Side-chain substitutions in a nanobody designed against a HicA family toxin

The target was a bacterial toxin of the HicA family, the toxic partner in a type II toxin-antitoxin system.

Target sequence: MPKLPVISGQEAARVLERAGFDRLNRKQRGKGSHLLLVRHDPTKLITIPDHRELAPGTLRAIIRQADLSVDRFVELLRG

The site lay across a face of the toxin's beta strands and the loops beside them. The binder was a nanobody (VHH), and residues are numbered sequentially along each chain, not by an antibody scheme.

Starting nanobody: EVQLVESGGGLVQPGGSLRLSCAASRFTDNIVVMYWVRQAPGKGLEWVSEIQPTTGETKYPDSVKGRFTISRDNAKNTLYLQMNSLRPEDTAVYYCAALELVDRVIDGFWQREYRGQGTLVTVSS

The predicted pose of the binder on its target:
């Protein structure tokens, strides 16, 4: 089983884009930015903290919300 | 709270066109996507278009691409769906919808989905 990678929020967002999510733009107000990704069928919005390194629990939650396995996530990350 | 009210539905012949409108009571900066979904008789909801309010970027599924156009008039707080080359399979109740992001940094993401009551489009000879 592949290990959970150590990656940034931007890298995780790119993986979700490869998985079929669209990146949304919005203005950020008064606090750190989040990356926003949406996929329809059904409609699902995922937010990712724009950190240089995501906490492992945060990354696991993102992968779960995106309906991906860790293996599939790592494949998209490498590929 | 955001209220969405659709209008413009009706009976149209195959090959015809129809323009749906969605009046919003207000648009907030936290609305991150607006979209149309439809529900044909006996079917689940099907997404048919989206628009990002901040950039104007749009997206469509293959089933309607090239025939449907989503647009927005910020001055009137109104979302539109222009439907061309209509087919009997486009018969459905059409709903306007929006996702508002309520940001929680610590452990979760809060979002609100607003959806209107729908407007019926019937495409029939």
């Amino acid at each position: 089983m592949p290990k959970l990678p150590v990656i940034s929020g931007q890298e995780a967002a790119r993986v979700l884009e490869r998985a079929g999510f669209d990146r949304l733009n919005r203005k950020q107000r008064g606090k750190g930015s989040h990356l926003l990704l949406v996929r329809h069928d059904p409609t699902k919005l995922i937010t990712i903290p724009d950190h240089r390194e995501l906490a492992p629990g945060t990354l696991r939650a993102i992968i779960r919300q995106a309906d991906l396995s860790v293996d599939r996530f790592v494949e998209l990350l490498r590929g | 709270e955001v209220q969405l009210v659709e209008s413009g539905g009706g009976l149209v012949q195959p090959g015809g066109s129809l323009r749906l409108s969605c009046a919003a009571s207000r648009f907030t900066d936290n609305i991150v996507v607006m979209y149309w979904v439809r529900q044909a008789p006996g079917k689940g909801l099907e997404w048919v278009s989206e628009i990002q309010p901040t950039t104007g970027e749009t997206k469509y599924p293959d089933s309607v691409k090239g025939r449907f156009t989503i647009s927005r008039d910020n001055a009137k707080n109104t979302l539109y769906l222009q439907m061309n080359s209509l087919r009997p399979e486009d018969t459905a109740v059409y709903y306007c919808a929006a996702l508002e992001l309520v940001d929680r940094v610590i452990d979760g993401f809060w979002q609100r989905e607003y959806r209107g009551q729908g407007t019926l489009v019937t495409v029939s000879s």

At the outset, the binder's CDR1 and CDR3 covered a nonpolar patch formed by target Leu24, Leu36 and Leu45, with target Arg26 alongside. CDR2 met the target loop from Asp22 to Asn25, while binder Tyr35, Trp47 and Glu50 gathered around target His40. All structures and binding effects described here were computed, not measured, and may be mistaken. Each trial was compared with the template, meaning the best design up to that point, which at first was the starting nanobody.

1. Val32Gln/Tyr35Ser was predicted to be damaging. In the template's CDR1, Val32 nestled among target Leu24, Arg26, Leu36 and Leu45, and Tyr35 lay against target His40 and Thr43. The variant could not be placed reliably on the toxin. A polar amide probably suited the leucine patch poorly, and serine lacked the ring's surface, but the two effects could not be separated.

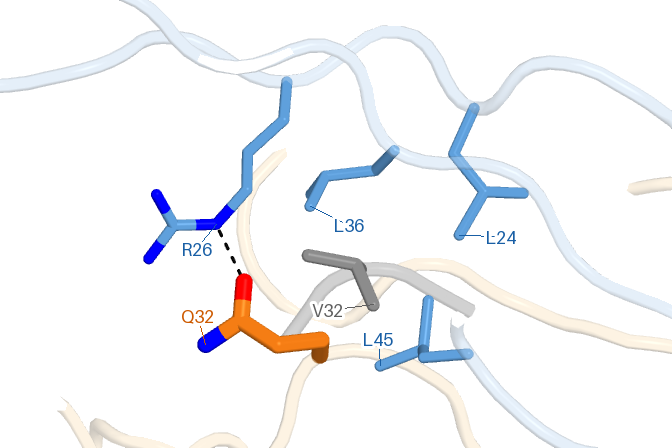
Binder Val32Gln, with the old side chain in gray, the new one in orange, and target Leu24, Arg26, Leu36 and Leu45 in blue. Each close-up shows one of several predicted models, with close polar atoms joined by dashes; the description keeps to bonds found in a majority of the models.

2. Phe109Leu came out level with the template in the prediction and was not kept. The CDR3 phenylalanine had rested on target His34 and Thr47, whereas the smaller leucine reached only Thr47. Binder Tyr35 also lost touch with target His40, and binder Leu99 with target Thr43. An aromatic ring therefore seemed dispensable at position 109.

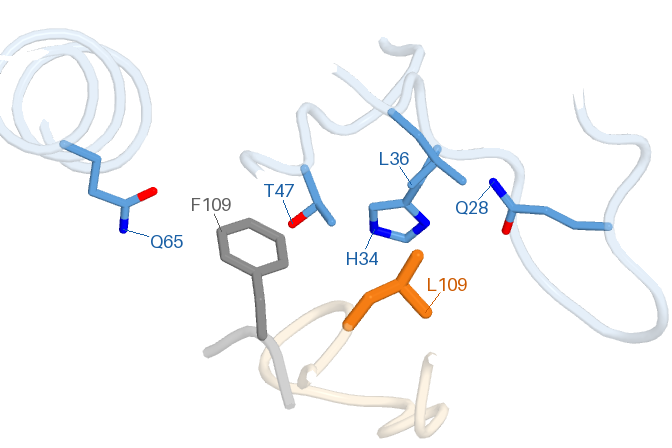
Binder Phe109Leu beside target Gln28, His34, Leu36, Thr47 and Gln65.

3. Asp29Gln was predicted to be tolerated, leaving the template unchanged. The CDR1 aspartate had only grazed target Arg29. With glutamine, the binder's backbone at this position formed a hydrogen bond to target Arg26, but this brought no evident advantage.

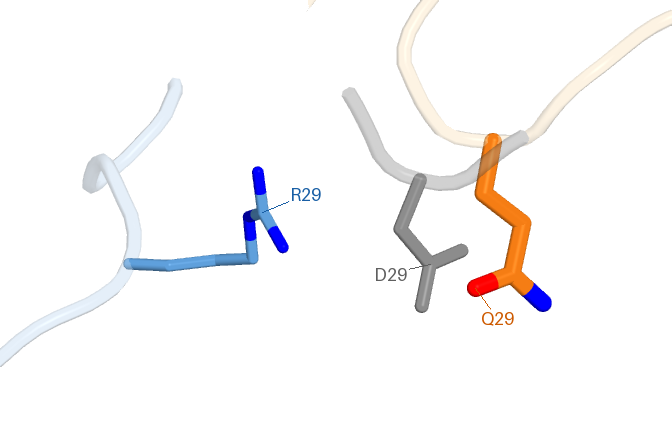
Binder Asp29Gln near target Arg29.

4. Tyr35His/Leu101Lys came out behind in the prediction. Binder Tyr35 had covered target His40 and Thr43, and Leu101 in CDR3 had leaned on target Arg26, Leu36 and Thr47. No dependable model of the new complex emerged. Lysine would bring a positive charge close to an arginine and a leucine, a plausible liability, although the smaller ring at position 35 may also have contributed.

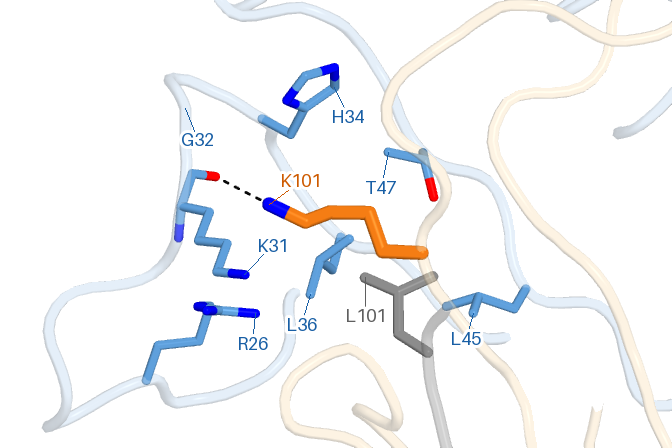
Binder Leu101Lys among target Arg26, Lys31, Gly32, His34, Leu36, Leu45 and Thr47.

5. Asp103Pro/Phe109Leu made no appreciable difference to the prediction and was not adopted. Proline removed the salt bridge from binder Asp103 to target Arg26 and found no lasting contact, while Leu109 stayed against target His34 and Thr47. Elsewhere, the backbone of binder Asp29 bonded to target Arg26, and binder Leu99 left target Thr43. The salt bridge was apparently either minor or compensated.

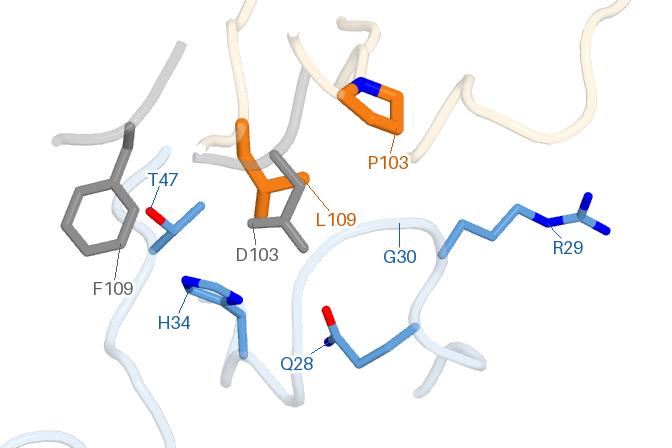
Binder Asp103Pro/Phe109Leu, with the old binder overlaid on the new pose, near target Gln28, Arg29, Gly30, His34 and Thr47.

6. Asp29Gly was predicted to be tolerated, without displacing the template. Like glutamine, glycine exchanged a glancing contact with target Arg29 for a hydrogen bond from its own backbone to target Arg26. Since three quite different residues fared alike, the side chain here probably mattered little.

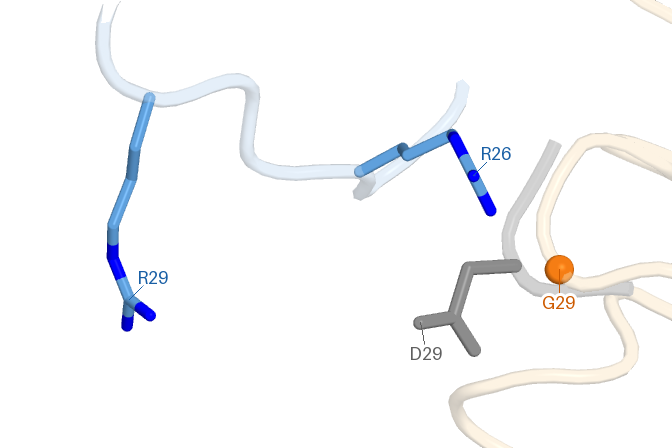
Binder Asp29Gly with target Arg26 and Arg29.

7. Val33Leu was predicted to be advantageous and entered the template. Valine in CDR1 had touched only target Leu24, while leucine kept that contact and extended to target Val38 on a strand. Framework Trp47 also gained a backbone hydrogen bond to target Asp41. The longer aliphatic side chain probably filled nonpolar space that valine had left open, burying more surface without adding a polar group that needed a partner.

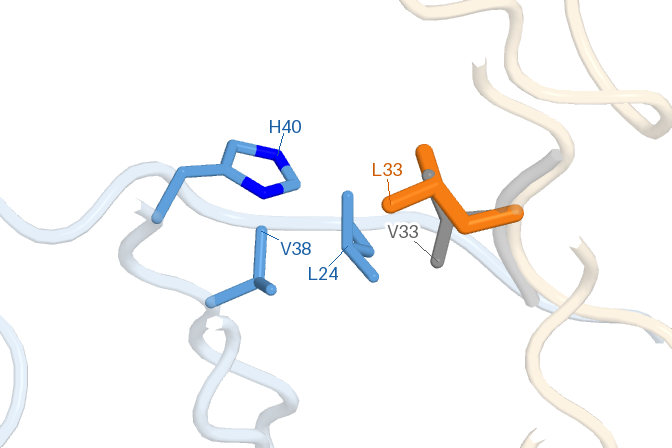
Binder Val33Leu beside target Leu24, Val38 and His40.

8. Thr54Asp/Gly108Phe came out ahead in the prediction, and both substitutions were carried forward. In CDR2, Thr54 had touched target Arg26 and bonded to the backbone of target Asn25. Aspartate lay along target Arg26 and Lys27 and bonded to the latter's backbone. In CDR3, Gly108 had made no lasting contact, whereas phenylalanine settled on the target helix at Thr58, Ala61 and Ile62. Binder Glu57 gained a hydrogen bond to target Asn25 and binder Asp107 engaged target His34 and Pro49, although binder Leu101 left target Arg26. An acid beside a basic loop and a ring on a largely nonpolar surface were both plausible benefits, and neither was tested alone.

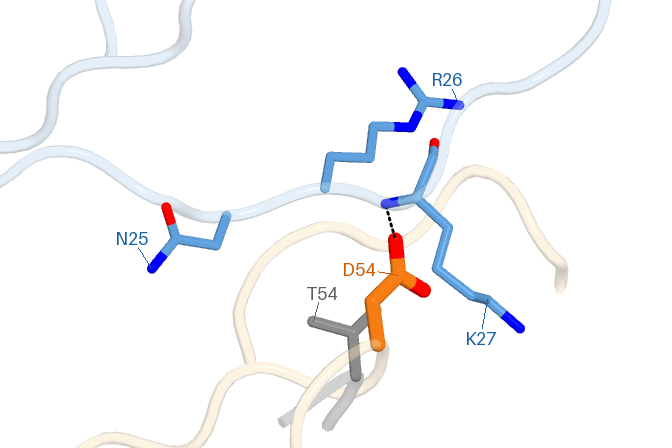
Binder Thr54Asp alongside target Asn25, Arg26 and Lys27.

9. Leu101His/Gln111Met was predicted to be strongly damaging. Binder Leu101 had rested against target Leu36 and Leu45, but histidine instead formed hydrogen bonds to target Arg26 and His34. Methionine still touched target Leu45 but lost the bond that Gln111 had made to its backbone. Binder Asp107 let go of target His34 and Pro49, and binder Trp47 of target Asp41. The new polar contacts apparently could not repay these losses.

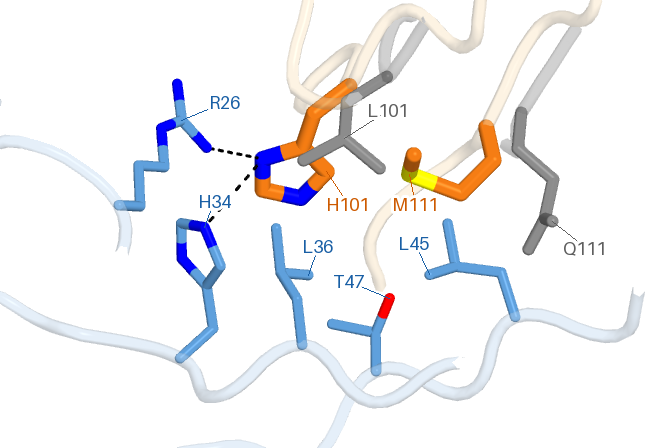
Binder Leu101His/Gln111Met with target Arg26, His34, Leu36, Leu45 and Thr47.

10. With Asp103Gly/Gln111Tyr, the design came out ahead in the prediction and became the template. Neither residue at binder position 103 held a steady contact. Tyrosine, like the glutamine before it, both touched target Leu45 and bonded to its backbone. Binder Tyr35 regained target His40, binder Leu99 regained target Thr43, and the backbone of binder Phe109 bonded to target Thr47. A broader ring, a more flexible glycine, or both may have helped seat CDR3.

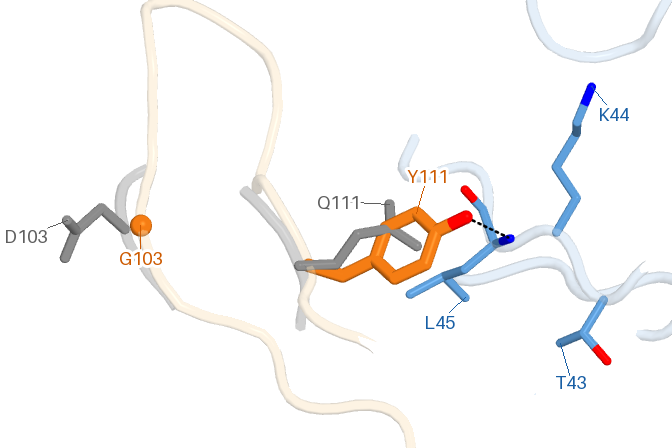
Binder Asp103Gly/Gln111Tyr with target Thr43, Lys44 and Leu45.

11. Glu50Asp/Lys59Tyr fell far behind in the prediction. In the template's CDR2, Glu50 formed a hydrogen bond to target His40 and Lys59 a salt bridge with target Asp22. The variant's placement was too uncertain to reveal new contacts. Tyrosine could not supply the lysine's charge and aspartate had a shorter reach, but this trial alone could not apportion the loss.

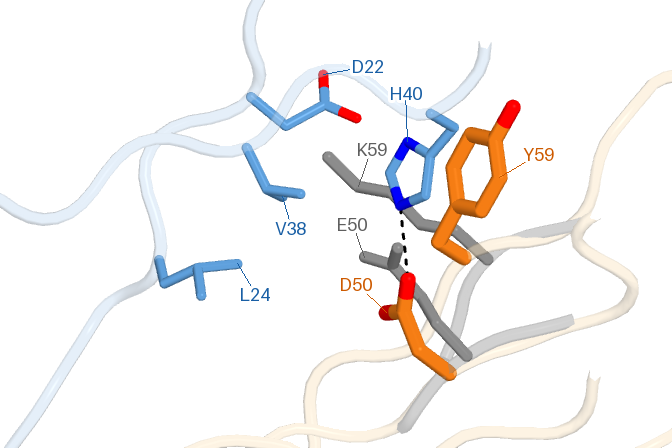
Binder Glu50Asp/Lys59Tyr near target Asp22, Leu24, Val38 and His40.

12. Val32Ile/Glu113Gln was predicted to be tolerated, and the template stood. Isoleucine preserved the valine's contacts with target Leu24, Arg26 and Leu36 and added target Leu45. In CDR3, glutamine bonded to the backbone of target Thr43, a residue that glutamate had merely brushed. The leucine patch seemed to accept a slightly larger branched side chain, though the extra contacts gave no net gain.

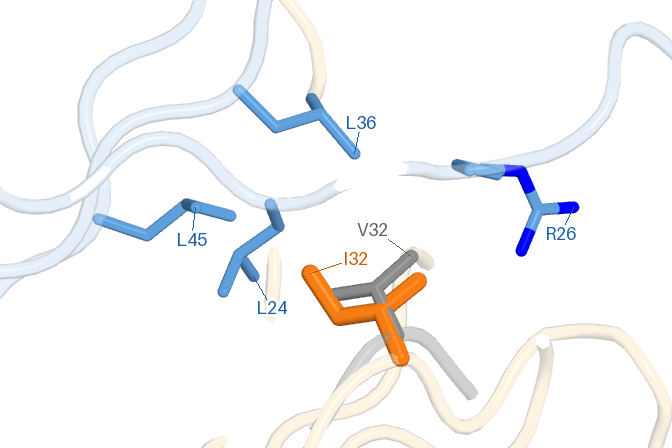
Binder Val32Ile among target Leu24, Arg26, Leu36 and Leu45.

13. Leu99Glu was predicted to be severely damaging. The CDR3 leucine had sat against target Thr43, while glutamate lay on target Leu45. Binder Val32, Leu33 and Tyr35 lost their respective contacts with target Leu24, Val38 and His40. New hydrogen bonds from binder Arg104 to target His34 and from binder Tyr111 to target Thr47 did not compensate. A carboxylate is costly to remove from water, and placing one against a leucine probably unsettled the neighboring CDR1 contacts.

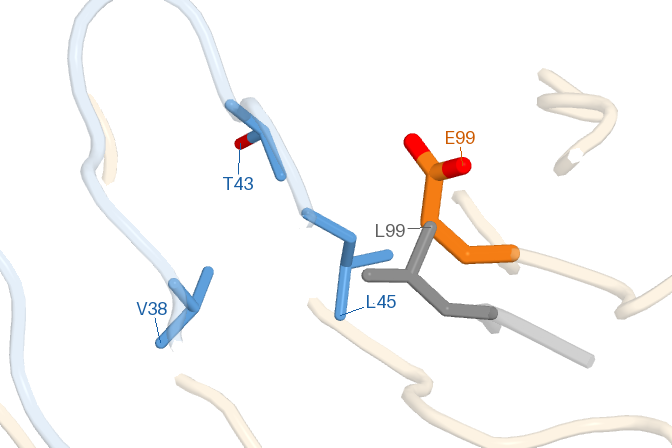
Binder Leu99Glu beside target Val38, Thr43 and Leu45.

14. Glu50Asp alone came out even in the prediction and was not retained. The shorter acid still made the hydrogen bond to target His40. Because the template was the same as in trial 11, that large setback pointed to Lys59Tyr, alone or in combination, and plausibly to the loss of the salt bridge with target Asp22.

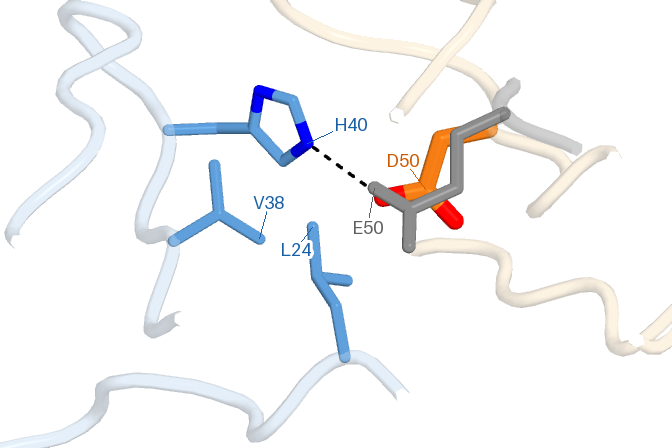
Binder Glu50Asp near target Leu24, Val38 and His40.

15. Tyr35Gln/Gln52Tyr came out far behind in the prediction. Binder Gln35 touched and bonded to target Thr43 but gave up the ring's contact with target His40. In CDR2, Tyr52 stayed on target Leu24 but lacked the glutamine's bond to the backbone of target Asn25. Binder Val32 lost target Leu24, binder Leu33 lost target Val38, and binder Trp47 no longer bonded to target His40. Binder Glu50 also approached the like charge of target Asp22. Exchanging ring and amide seemed to disturb the whole neighborhood, with neither substitution separately accountable.

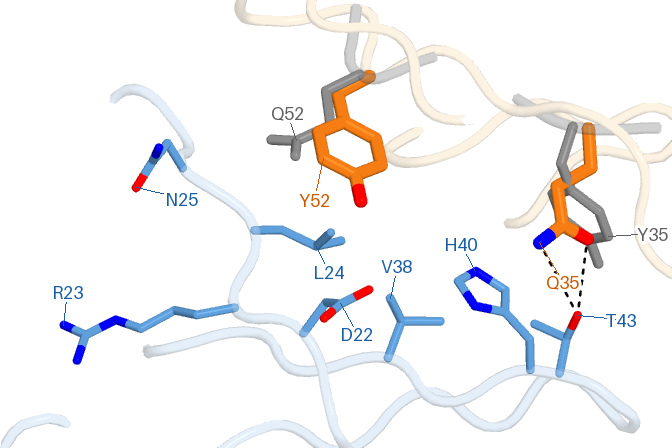
Binder Tyr35Gln/Gln52Tyr with target Asp22, Arg23, Leu24, Asn25, Val38, His40 and Thr43.

16. Phe109Leu/Trp110Arg was predicted to be advantageous, and the pair joined the template. Leucine preserved the contacts with target His34 and Thr47, including the hydrogen bond from its own backbone to Thr47. Neither tryptophan nor arginine at binder position 110 engaged the toxin steadily, so the contacts did not explain the gain. Phe109Leu alone had been neutral, which hinted at a role for the arginine, but that was on an earlier template.

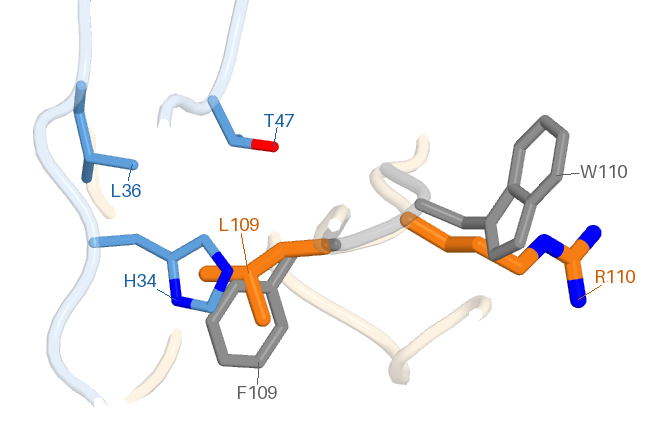
Binder Phe109Leu/Trp110Arg beside target His34, Leu36 and Thr47.

17. Leu101Gln/Glu113Gln was predicted to be highly damaging. Binder Leu101 had lain against target Arg26, and glutamine formed a hydrogen bond to it instead. Position 113 only skimmed target Thr43 either way. Binder Asp54 lost contact with target Arg26, and binder Glu57 its bond to target Asn25. Since Glu113Gln had been tolerated in another pairing, the polar residue at 101 was the likelier cause.

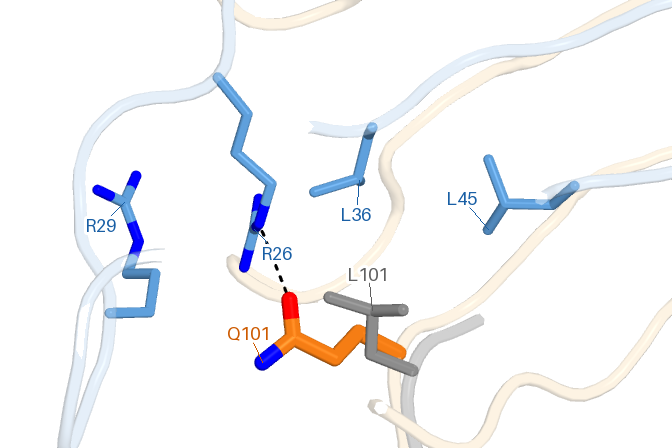
Binder Leu101Gln among target Arg26, Arg29, Leu36 and Leu45.

The best design overall was that of trial 16, which carried Val33Leu/Thr54Asp/Asp103Gly/Gly108Phe/Phe109Leu/Trp110Arg/Gln111Tyr. It came out far ahead of the starting nanobody in the prediction, with a confidently modelled interface.

Final nanobody: EVQLVESGGGLVQPGGSLRLSCAASRFTDNIVLMYWVRQAPGKGLEWVSEIQPDTGETKYPDSVKGRFTISRDNAKNTLYLQMNSLRPEDTAVYYCAALELVGRVIDFLRYREYRGQGTLVTVSS

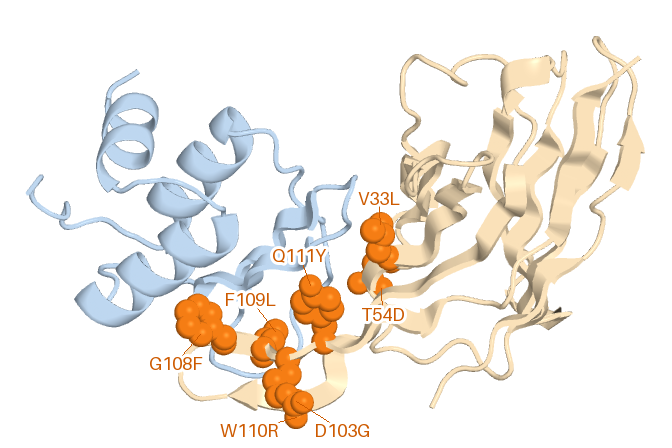
The whole final complex, with the target in pale blue, the binder in pale orange and the side chains that differ from the start as orange spheres.

Taken together, the predictions favored a binder with a nonpolar center: valine or isoleucine at 32 on the target's leucine patch, leucine at 33 reaching target Val38, and leucines at 99 and 101. They also favored tyrosine at 35 against target His40 and Thr43. As parts of paired substitutions, they preferred phenylalanine at 108 on the target helix and tyrosine at 111 on target Leu45. Binder position 109 accepted either leucine or phenylalanine.

Around that center, the predictions favored matched polar groups: an acid at binder position 50 for target His40, glutamine at 52 for the backbone of target Asn25, and lysine at 59 for target Asp22. Aspartate at 54 suited the basic loop, forming a salt bridge with target Arg29 in the final model. Binder positions 29 and 103 were permissive. The changes to avoid were an acid at 99 and, on the evidence of paired substitutions, polar residues at 32 or 101, smaller side chains at 35, and tyrosine at 52 or 59. New hydrogen bonds did not rescue the variants that gave up nonpolar contact at the center.